# Designing a minibinder against a DUF2249 protein from Aquificota

The surface covered by the binder spanned two kinds of structure: a group of strands carrying aromatic, aliphatic and lysine side chains, and a helical region presenting phenylalanines, histidines and a glutamine. It belonged to a DUF2249 domain-containing protein from Aquificota. All structures here were computer models, and all binding outcomes were predicted from them rather than measured.

Target sequence: MVINQVGSFNHMYVMLSQEGILPSARGYRRIYILLEGSAKYMLGQKFGISQSPCVFGVEEGDIFALIPVDRASILEISLGKDEECEGETIDLRFVEHGARHPLVMKKFSELKKGEGFYIINDHDPLPLYFQMSFAFPKKVGWRYVEVKEDFWKIGIKKLKE

Starting minibinder, 63 residues: NKAKSQLKTQIRQNILIFPDINPEDWSIYLKDFAEKNGLSQYKDVIDESLKTKDIELVDKAFS

This is the structural model for those sequences.
């Protein structure tokens, strides 16, 4: 269930989820509230296990994930929304493993603020996010677009110049 | 040292939060990161800790 409010003081997008929050870094601030249960969390370089009730404030460009231990109820409050980018899709499954990270790093370095692209990998490419975020602090937007067997599509965006 | 702290954090995150991510990908990235930041003495710890998922090994090596 998603509840949206729009107004001069209420540009917040609200979603209730009983599933986890995959690792993501966005160009807007987010608030997550663990309403029920317990979850593993990652917030930038902090991580651990939290019990409900717990609130997480997530700054622009910070990576966040929330992984339920068993069952959880999670309220997401976003102070912005994702916009589709018109960038290319790079299917890394046709690129030799050792060449994948350099290719993506080069493509990202060429982006201007607000530009982005998609990658498709045969397994979870999260280590690439950390390599990118170290090289380009606070500039890397990252979101999982579609995940299925041997198909991990990620949206990557340059959040700052 | 920020780079040393980040290296320790990344190893611990893989073991504790993301155990299903391919450890070879983590190892390649973390060893490259270590080498570029003058932390090559931790390369063996990276391999062993990710393979065995041994948090104590990591904490002791970075103490």
């Amino acid at each position: 269930m998603v509840i949206n409010q729009v107004g001069s003081f209420n540009h917040m997008y609200v979603m209730l989820s009983q599933e986890g929050i995959l690792p993501s870094a966005r160009g807007y601030r987010r608030i997550y509230i663990l309403l029920e249960g317990s979850a593993k969390y990652m917030l930038g370089q902090k991580f651990g296990i939290s019990q409900s009730p717990c609130v997480f404030g997530v700054e622009e460009g910070d990576i966040f994930a929330l992984i339920p231990v068993d069952r959880a109820s999670i309220l997401e409050i976003s102070l912005g929304k994702d916009e589709e980018c018109e960038g290319e899709t790079i299917d890394l499954r046709f690129v030799e493993h050792g060449a994948r990270h350099p290719l993506v790093m080069k493509k990202f370095s060429e982006l201007k603020k607000g530009e982005g692209f998609y990658i498709i990998n045969d397994h979870d490419p999260l280590p690439l996010y950390f390599q990118m975020s170290f090289a380009f602090p606070k500039k890397v937007g990252w979101r999982y677009v579609e995940v299925k067997e041997d198909f991990w599509k990620i949206g990557i965006k340059k959040l700052k110049e | 040292n920020k780079a040393k702290s980040q290296l320790k954090t990344q190893i611990r995150q893989n073991i504790l939060i993301f155990p299903d991510i391919n450890p070879e990908d983590w190892s390649i990235y973390l060893k490259d990161f270590a080498e570029k930041n003058g932390l090559s003495q931790y390369k063996d710890v990276i391999d062993e800790s990710l393979k065995t998922k041994d948090i104590e090994l990591v904490d002791k090596a970075f103490s």

The binder's first helix lay against target F47, and the following loop reached target M42, I67 and L126. Its second helix ran along target P127, F130, Q131 and F134, with binder D25 hydrogen-bonded to target H97 and H123. Each variant was made from the current lead, initially this starting design, and compared with it.

## 1. L16→R and N22→L

With L16→R and N22→L, computed binding went down. Binder L16 had rested against target F47, while loop residue N22 grazed target H123. The variant could not be placed reliably on the target. Putting a charge beside the aromatic ring may have been costly, but neither replacement was tested alone.

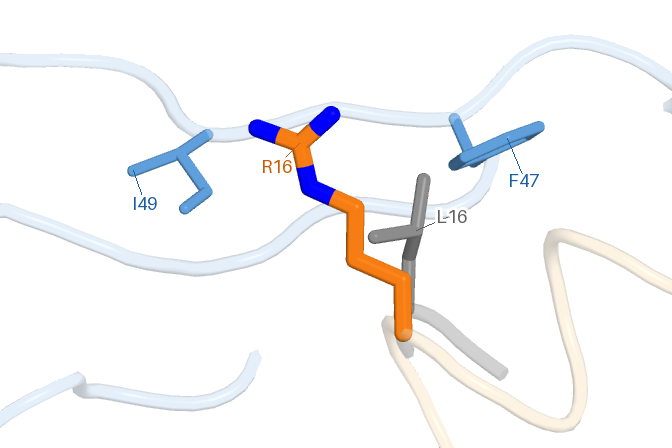
Binder L16→R near target F47 and I49, with the old side chain gray, the new one orange and target residues blue. These views use one predicted model apiece and draw its polar contacts as dashes; the text counts only contacts that most of the models share.

## 2. Q6→D, Q10→M, I21→Q and Y29→A

The combination of Q6→D, Q10→M, I21→Q and Y29→A was predicted to bind more tightly, and became the current lead. The binder shifted. In the first helix, D6 kept only a light touch on target Q45, while position 10 moved from target F130 to Q45 and F134, the latter a natural partner for methionine. Loop position 21 loosened its hold on target L126 and P127, and A29 kept the contact with target Q131 but not F130.

Binder Q13 gained a hydrogen bond to the backbone of target F47, and the backbone of binder I17 gained one to target K40. The gain may have come from this reseating, and no single replacement could be credited.

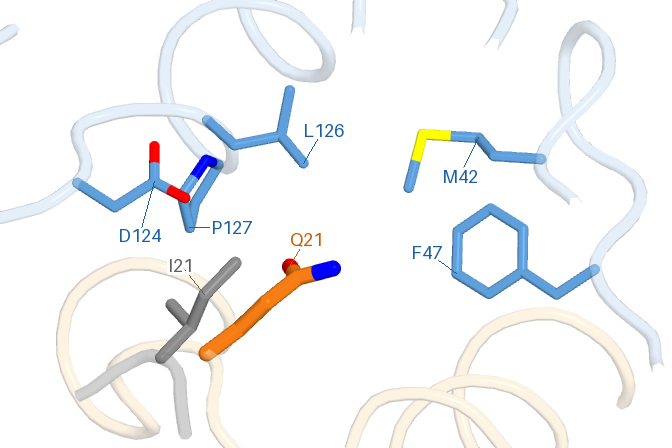
Binder I21→Q with target M42, F47, D124, L126 and P127.

## 3. K2→E, D6→E, Q13→R and D32→S

Together, K2→E, D6→E, Q13→R and D32→S were inferior by the score. Position 2 remained clear of the target, E6 gained a hydrogen bond to target Q45, and S32 lost the aspartate's bond to target Q131. R13 lay across target M42, F47 and F130 without glutamine's backbone bond. The binder moved, also breaking the bond between its I17 and target K40. These losses along the strands were one possible cause.

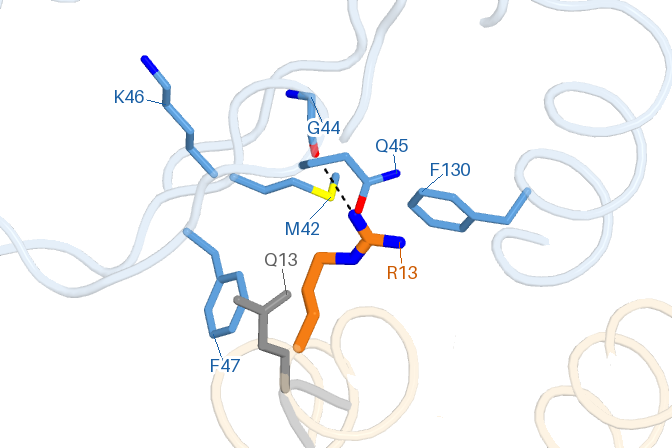
Binder Q13→R with target M42, G44, Q45, K46, F47 and F130.

## 4. Q13→E, I17→V, F18→Y and D25→E

Computed binding fell sharply with Q13→E, I17→V, F18→Y and D25→E, and no dependable complex emerged. All were conservative changes at well-engaged positions. Glutamate lacks the hydrogen-bond donor of Q13, valine is shorter than I17, tyrosine adds a hydroxyl where F18 met target M42 and F47, and E25 lengthens the link to the target histidines. Any could have contributed.

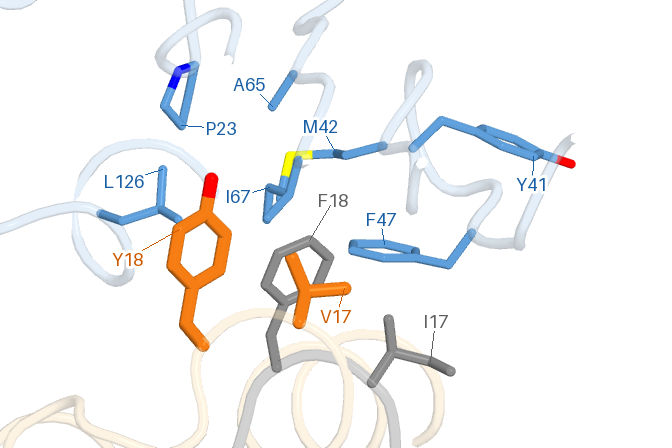
Binder F18→Y and I17→V among target residues including Y41, M42, F47 and I67.

## 5. D25→S and A29→D

A variant carrying D25→S and A29→D was predicted to bind much more weakly, and its position was uncertain. In the second helix, serine removed the carboxylate that bonded to target H97 and H123, while aspartate put a charge where alanine had sat against target Q131. Moving the acid one turn along the helix apparently did not preserve its role.

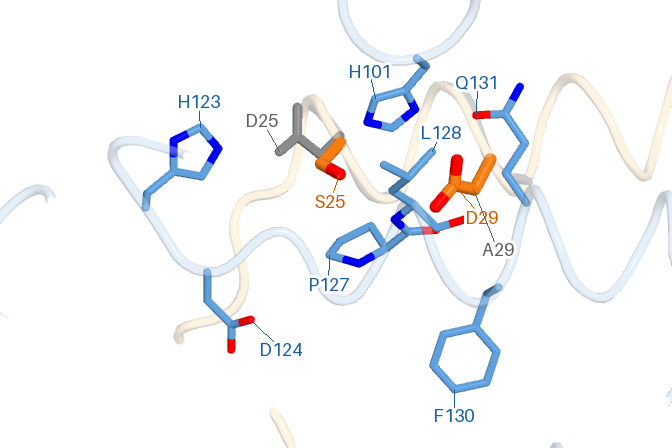
Binder D25→S and A29→D, laid onto the earlier design's pose, near target H123, P127 and Q131.

## 6. F18→W and D25→I

The pair F18→W and D25→I was computed to be strongly unfavorable. Binder F18 had nestled among target K40, Y41, M42 and F47, where tryptophan might have been too bulky. Isoleucine could not supply the hydrogen bonds of D25. Without a trustworthy model of the complex, both explanations remained inferences.

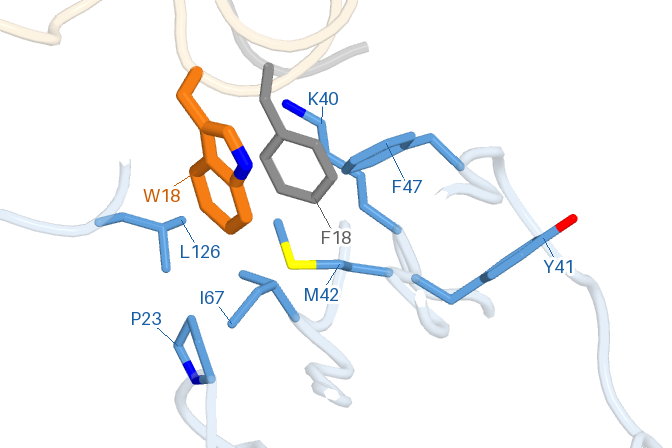
Binder F18→W among target residues including K40, Y41, M42 and F47.

## 7. I28→L and A29→L

Introducing I28→L and A29→L sent computed binding far down and left the docking unresolved. Binder I28 had only brushed target H101 and Q131, whereas A29 lay directly against that glutamine. Leucine at 29 may have crowded the helices, although the starting design had accommodated tyrosine there in a different orientation.

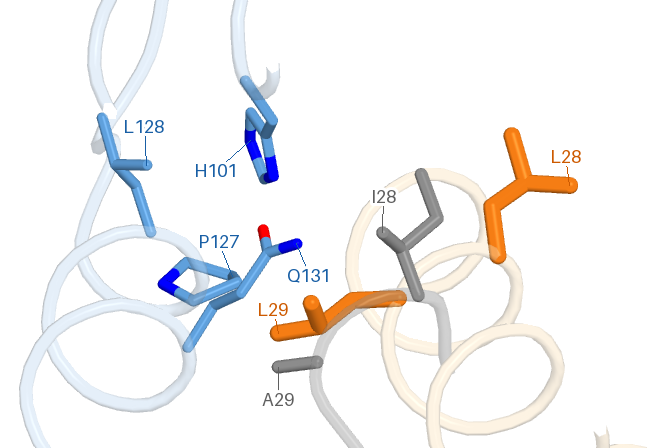
Binder A29→L and I28→L with target H101, P127, L128 and Q131.

## 8. I17→K

On its own, I17→K was far inferior by the score. At the end of the first helix, isoleucine had fitted against target K40, F47, G48 and I49. No credible placement was found for the variant. Lysine probably lost that compact, branched fit, and it would also have brought a positive charge close to target K40.

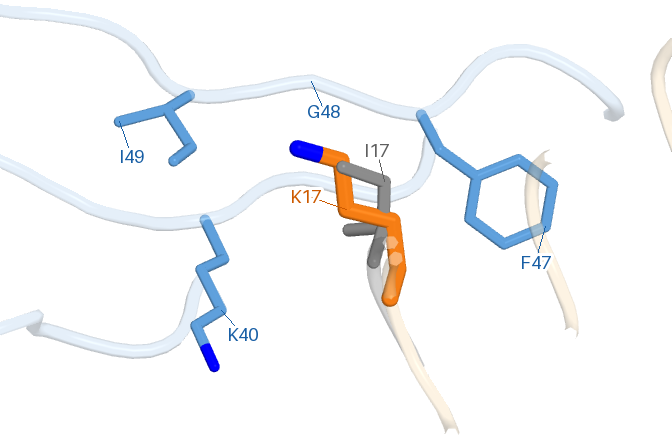
Binder I17→K with target K40, F47, G48 and I49.

## 9. D32→S

The single replacement D32→S was predicted to bind much more tightly and was carried forward. In the second helix, aspartate had hydrogen-bonded to target Q131; serine only skimmed target Q131 and F134. Farther away, binder Q13 gained a bond to the backbone of target Q45.

A small neutral residue may have let the binder settle better, or spared it the cost of stripping water from a carboxylate. The same replacement had been present in variant 3, where its companions evidently masked the benefit.

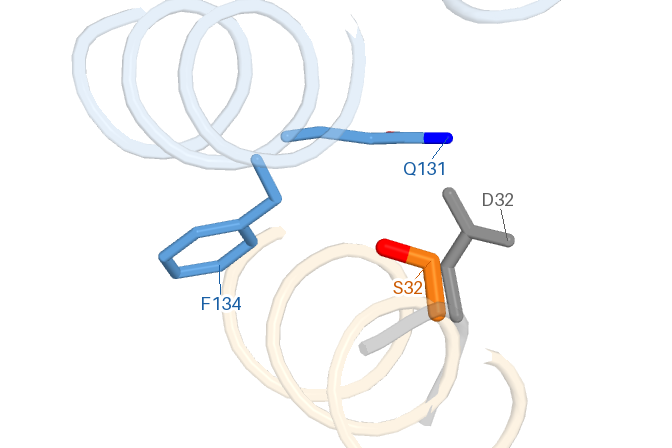
Binder D32→S with target Q131 and F134.

## 10. Q13→V, I17→E, N22→W and F33→I

Combining Q13→V, I17→E, N22→W and F33→I was computed to be highly unfavorable, with no well-defined complex. Valine could not make the bonds from Q13 to the target backbone, and glutamate put a charge on the largely nonpolar patch under I17. Tryptophan added bulk beside target H123, and I33 removed an aromatic partner of target F134. Their separate costs were unknown.

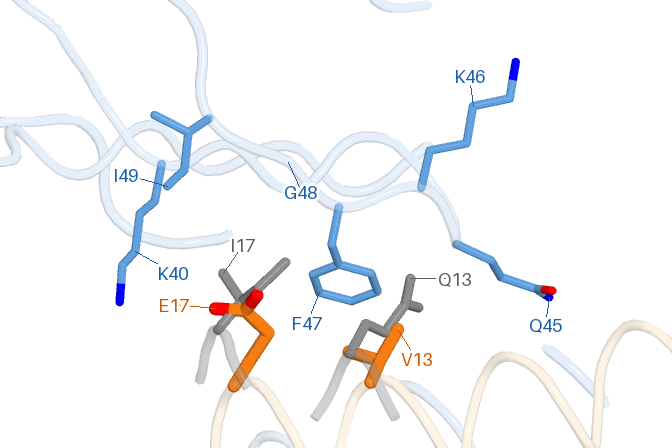
Binder I17→E and Q13→V with target K40, Q45, K46, F47, G48 and I49.

## 11. I17→L

With I17→L alone, computed binding dropped steeply. Leucine still met target K40 and F47 and added M42, but lost G48 and I49. The backbone bond to target K40 passed from binder position 17 to 16, and binder F18 lost target K40 and Y41. Since leucine and isoleucine are isomers, the site appeared to select for shape as well as hydrophobicity.

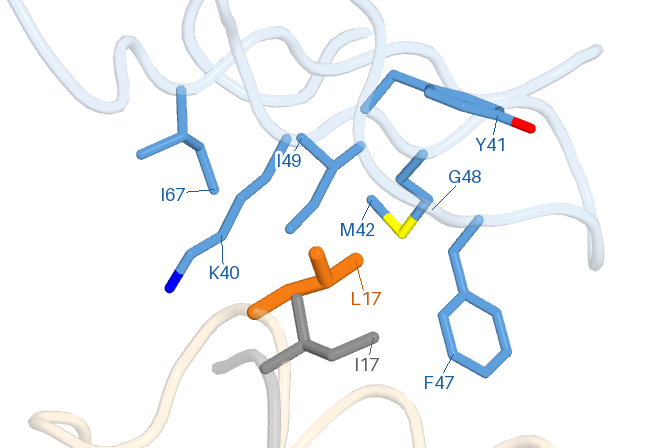
Binder I17→L among target residues including K40, M42, F47, G48 and I49.

## 12. F18→I and A29→S

The variant with F18→I and A29→S was predicted to bind far more weakly and could not be docked with certainty. Isoleucine removed the flat ring lying against target M42 and F47, while serine added a hydroxyl at the close contact with target Q131. Losing the ring seemed the greater disturbance, but that was not tested separately.

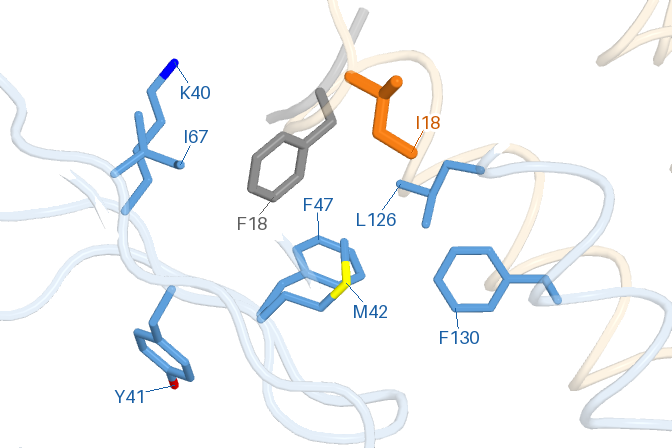
Binder F18→I among target residues including M42, F47 and I67.

## 13. L16→E and N37→E

The replacements L16→E and N37→E were superior by the score, and both entered the current lead. Neither helical position made a lasting target contact before or after. Elsewhere, binder F18 exchanged target Y41 for I67, binder K36 reached target F134, and binder Q21 lost a hydrogen bond to target D124. These contacts did not clearly explain the gain, though glutamate generally suits exposed helical sites.

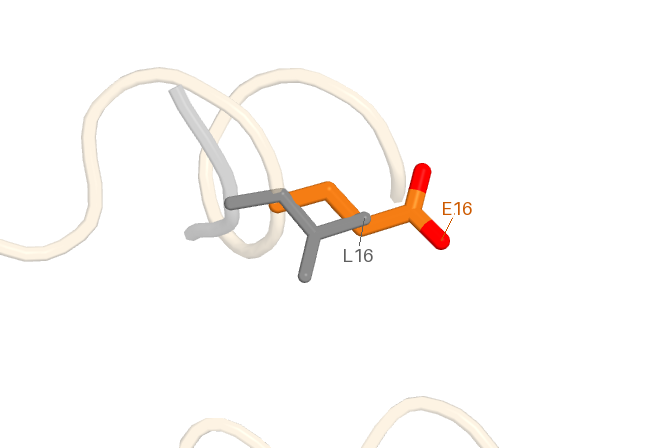
Binder L16→E, with no target residue close enough to be drawn.

## 14. M10→R, Q13→R, I17→L and L30→M

Taken together, M10→R, Q13→R, I17→L and L30→M proved far inferior by the score. The binder shifted, with R10 only grazing target F134 and M30 losing it. R13 bonded to the backbone of target G44 instead of Q45 and F47, and L17 lost target F47, G48 and I49. Binder F18 and W26 also left target F47, suggesting that the nonpolar core of the interface had come apart.

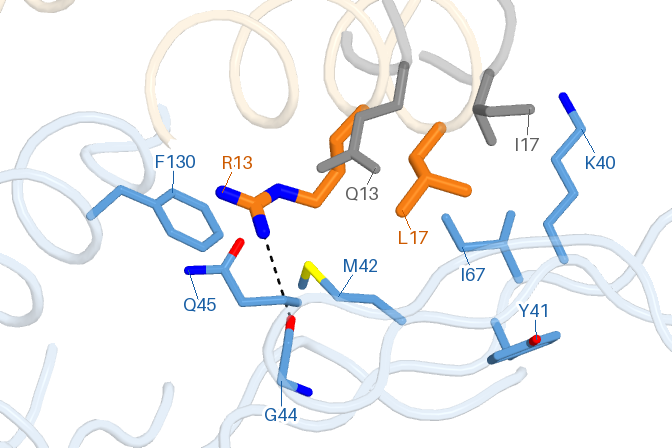
Binder Q13→R and I17→L among target residues including K40, M42, G44 and Q45.

## 15. M10→K, I17→M, I28→V and S32→A

Computed binding went down markedly with M10→K, I17→M, I28→V and S32→A. Contacts at 28 and 32 were essentially unchanged, and K10 added a hydrogen bond to target Q45. Unbranched M17, however, lost target I49 and the backbone bond to target K40, while binder Q13 lost its bond to target Q45. This fitted a need for isoleucine's shape at 17, without isolating it.

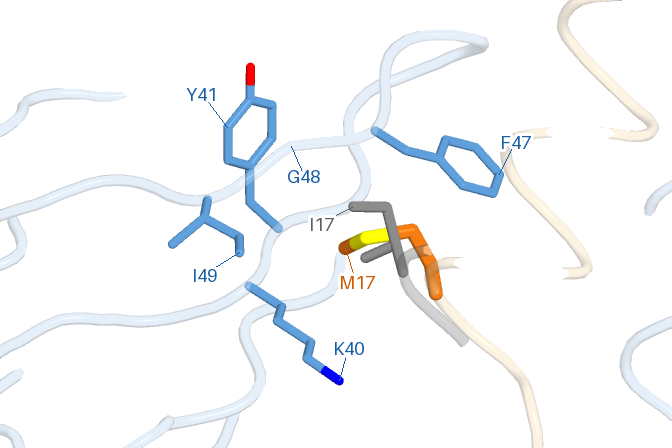
Binder I17→M with target K40, Y41, F47, G48 and I49.

## 16. W26→M

By itself, W26→M was predicted to bind much more weakly. From the second helix, tryptophan had spanned target F47, P127 and F130; methionine reached only the latter two. Binder Q13 also traded its bonds to the backbone of target Q45 and F47 for one to G44. The broad indole ring probably held the binder in register by bridging the target's strands and helix.

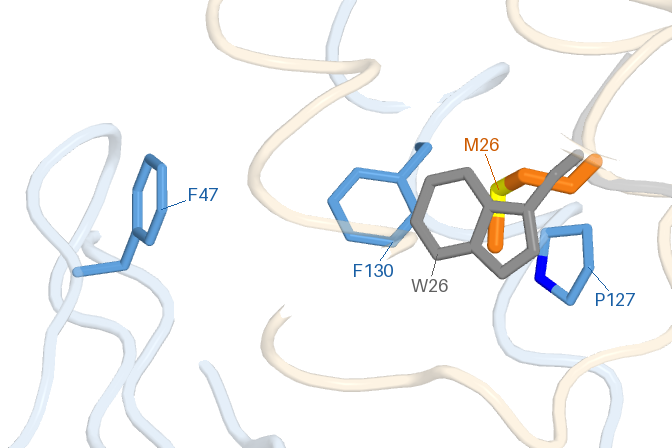
Binder W26→M with target F47, P127 and F130.

## The final design

Variant 13 was the best overall and was predicted, with a confidently modeled interface, to bind far more tightly than the start. It carried Q6→D, Q10→M, L16→E, I21→Q, Y29→A, D32→S and N37→E.

Final sequence: NKAKSDLKTMIRQNIEIFPDQNPEDWSIALKSFAEKEGLSQYKDVIDESLKTKDIELVDKAFS

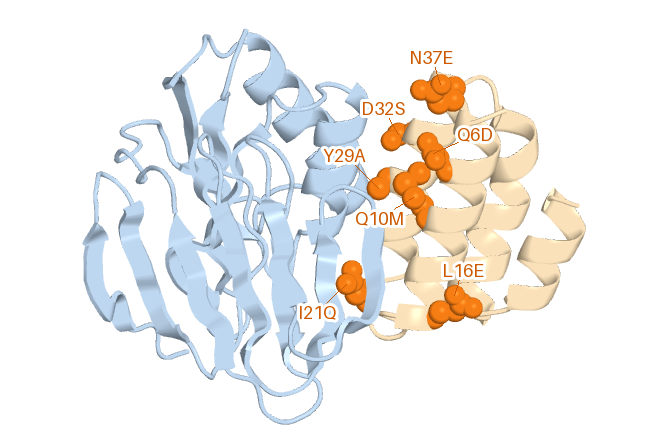
The final complex, with the target pale blue, the binder pale orange and side chains that differ from the start as orange spheres.

## What this target wants from a binder

The predictions favored a closely fitted nonpolar core around target F47. Single replacements supported isoleucine at binder position 17, against target K40, G48 and I49, and a large aromatic at 26, reaching across to target P127 and F130. They also favored serine over aspartate at 32, beside target Q131.

Evidence from combined replacements was less direct. It favored glutamine at binder 13 for bonding to the target backbone, phenylalanine at 18 against target M42 and I67, aspartate at 25 for target H97 and H123, and alanine at 29. Nonpolar M10, L30 and F33 of the binder covered target F134, while glutamates suited the noncontacting positions 16 and 37.

The predictions argued against charge or even a similar hydrophobic shape at 17, a slimmer side chain at 26, and an acid at 32, despite the hydrogen bond it could form.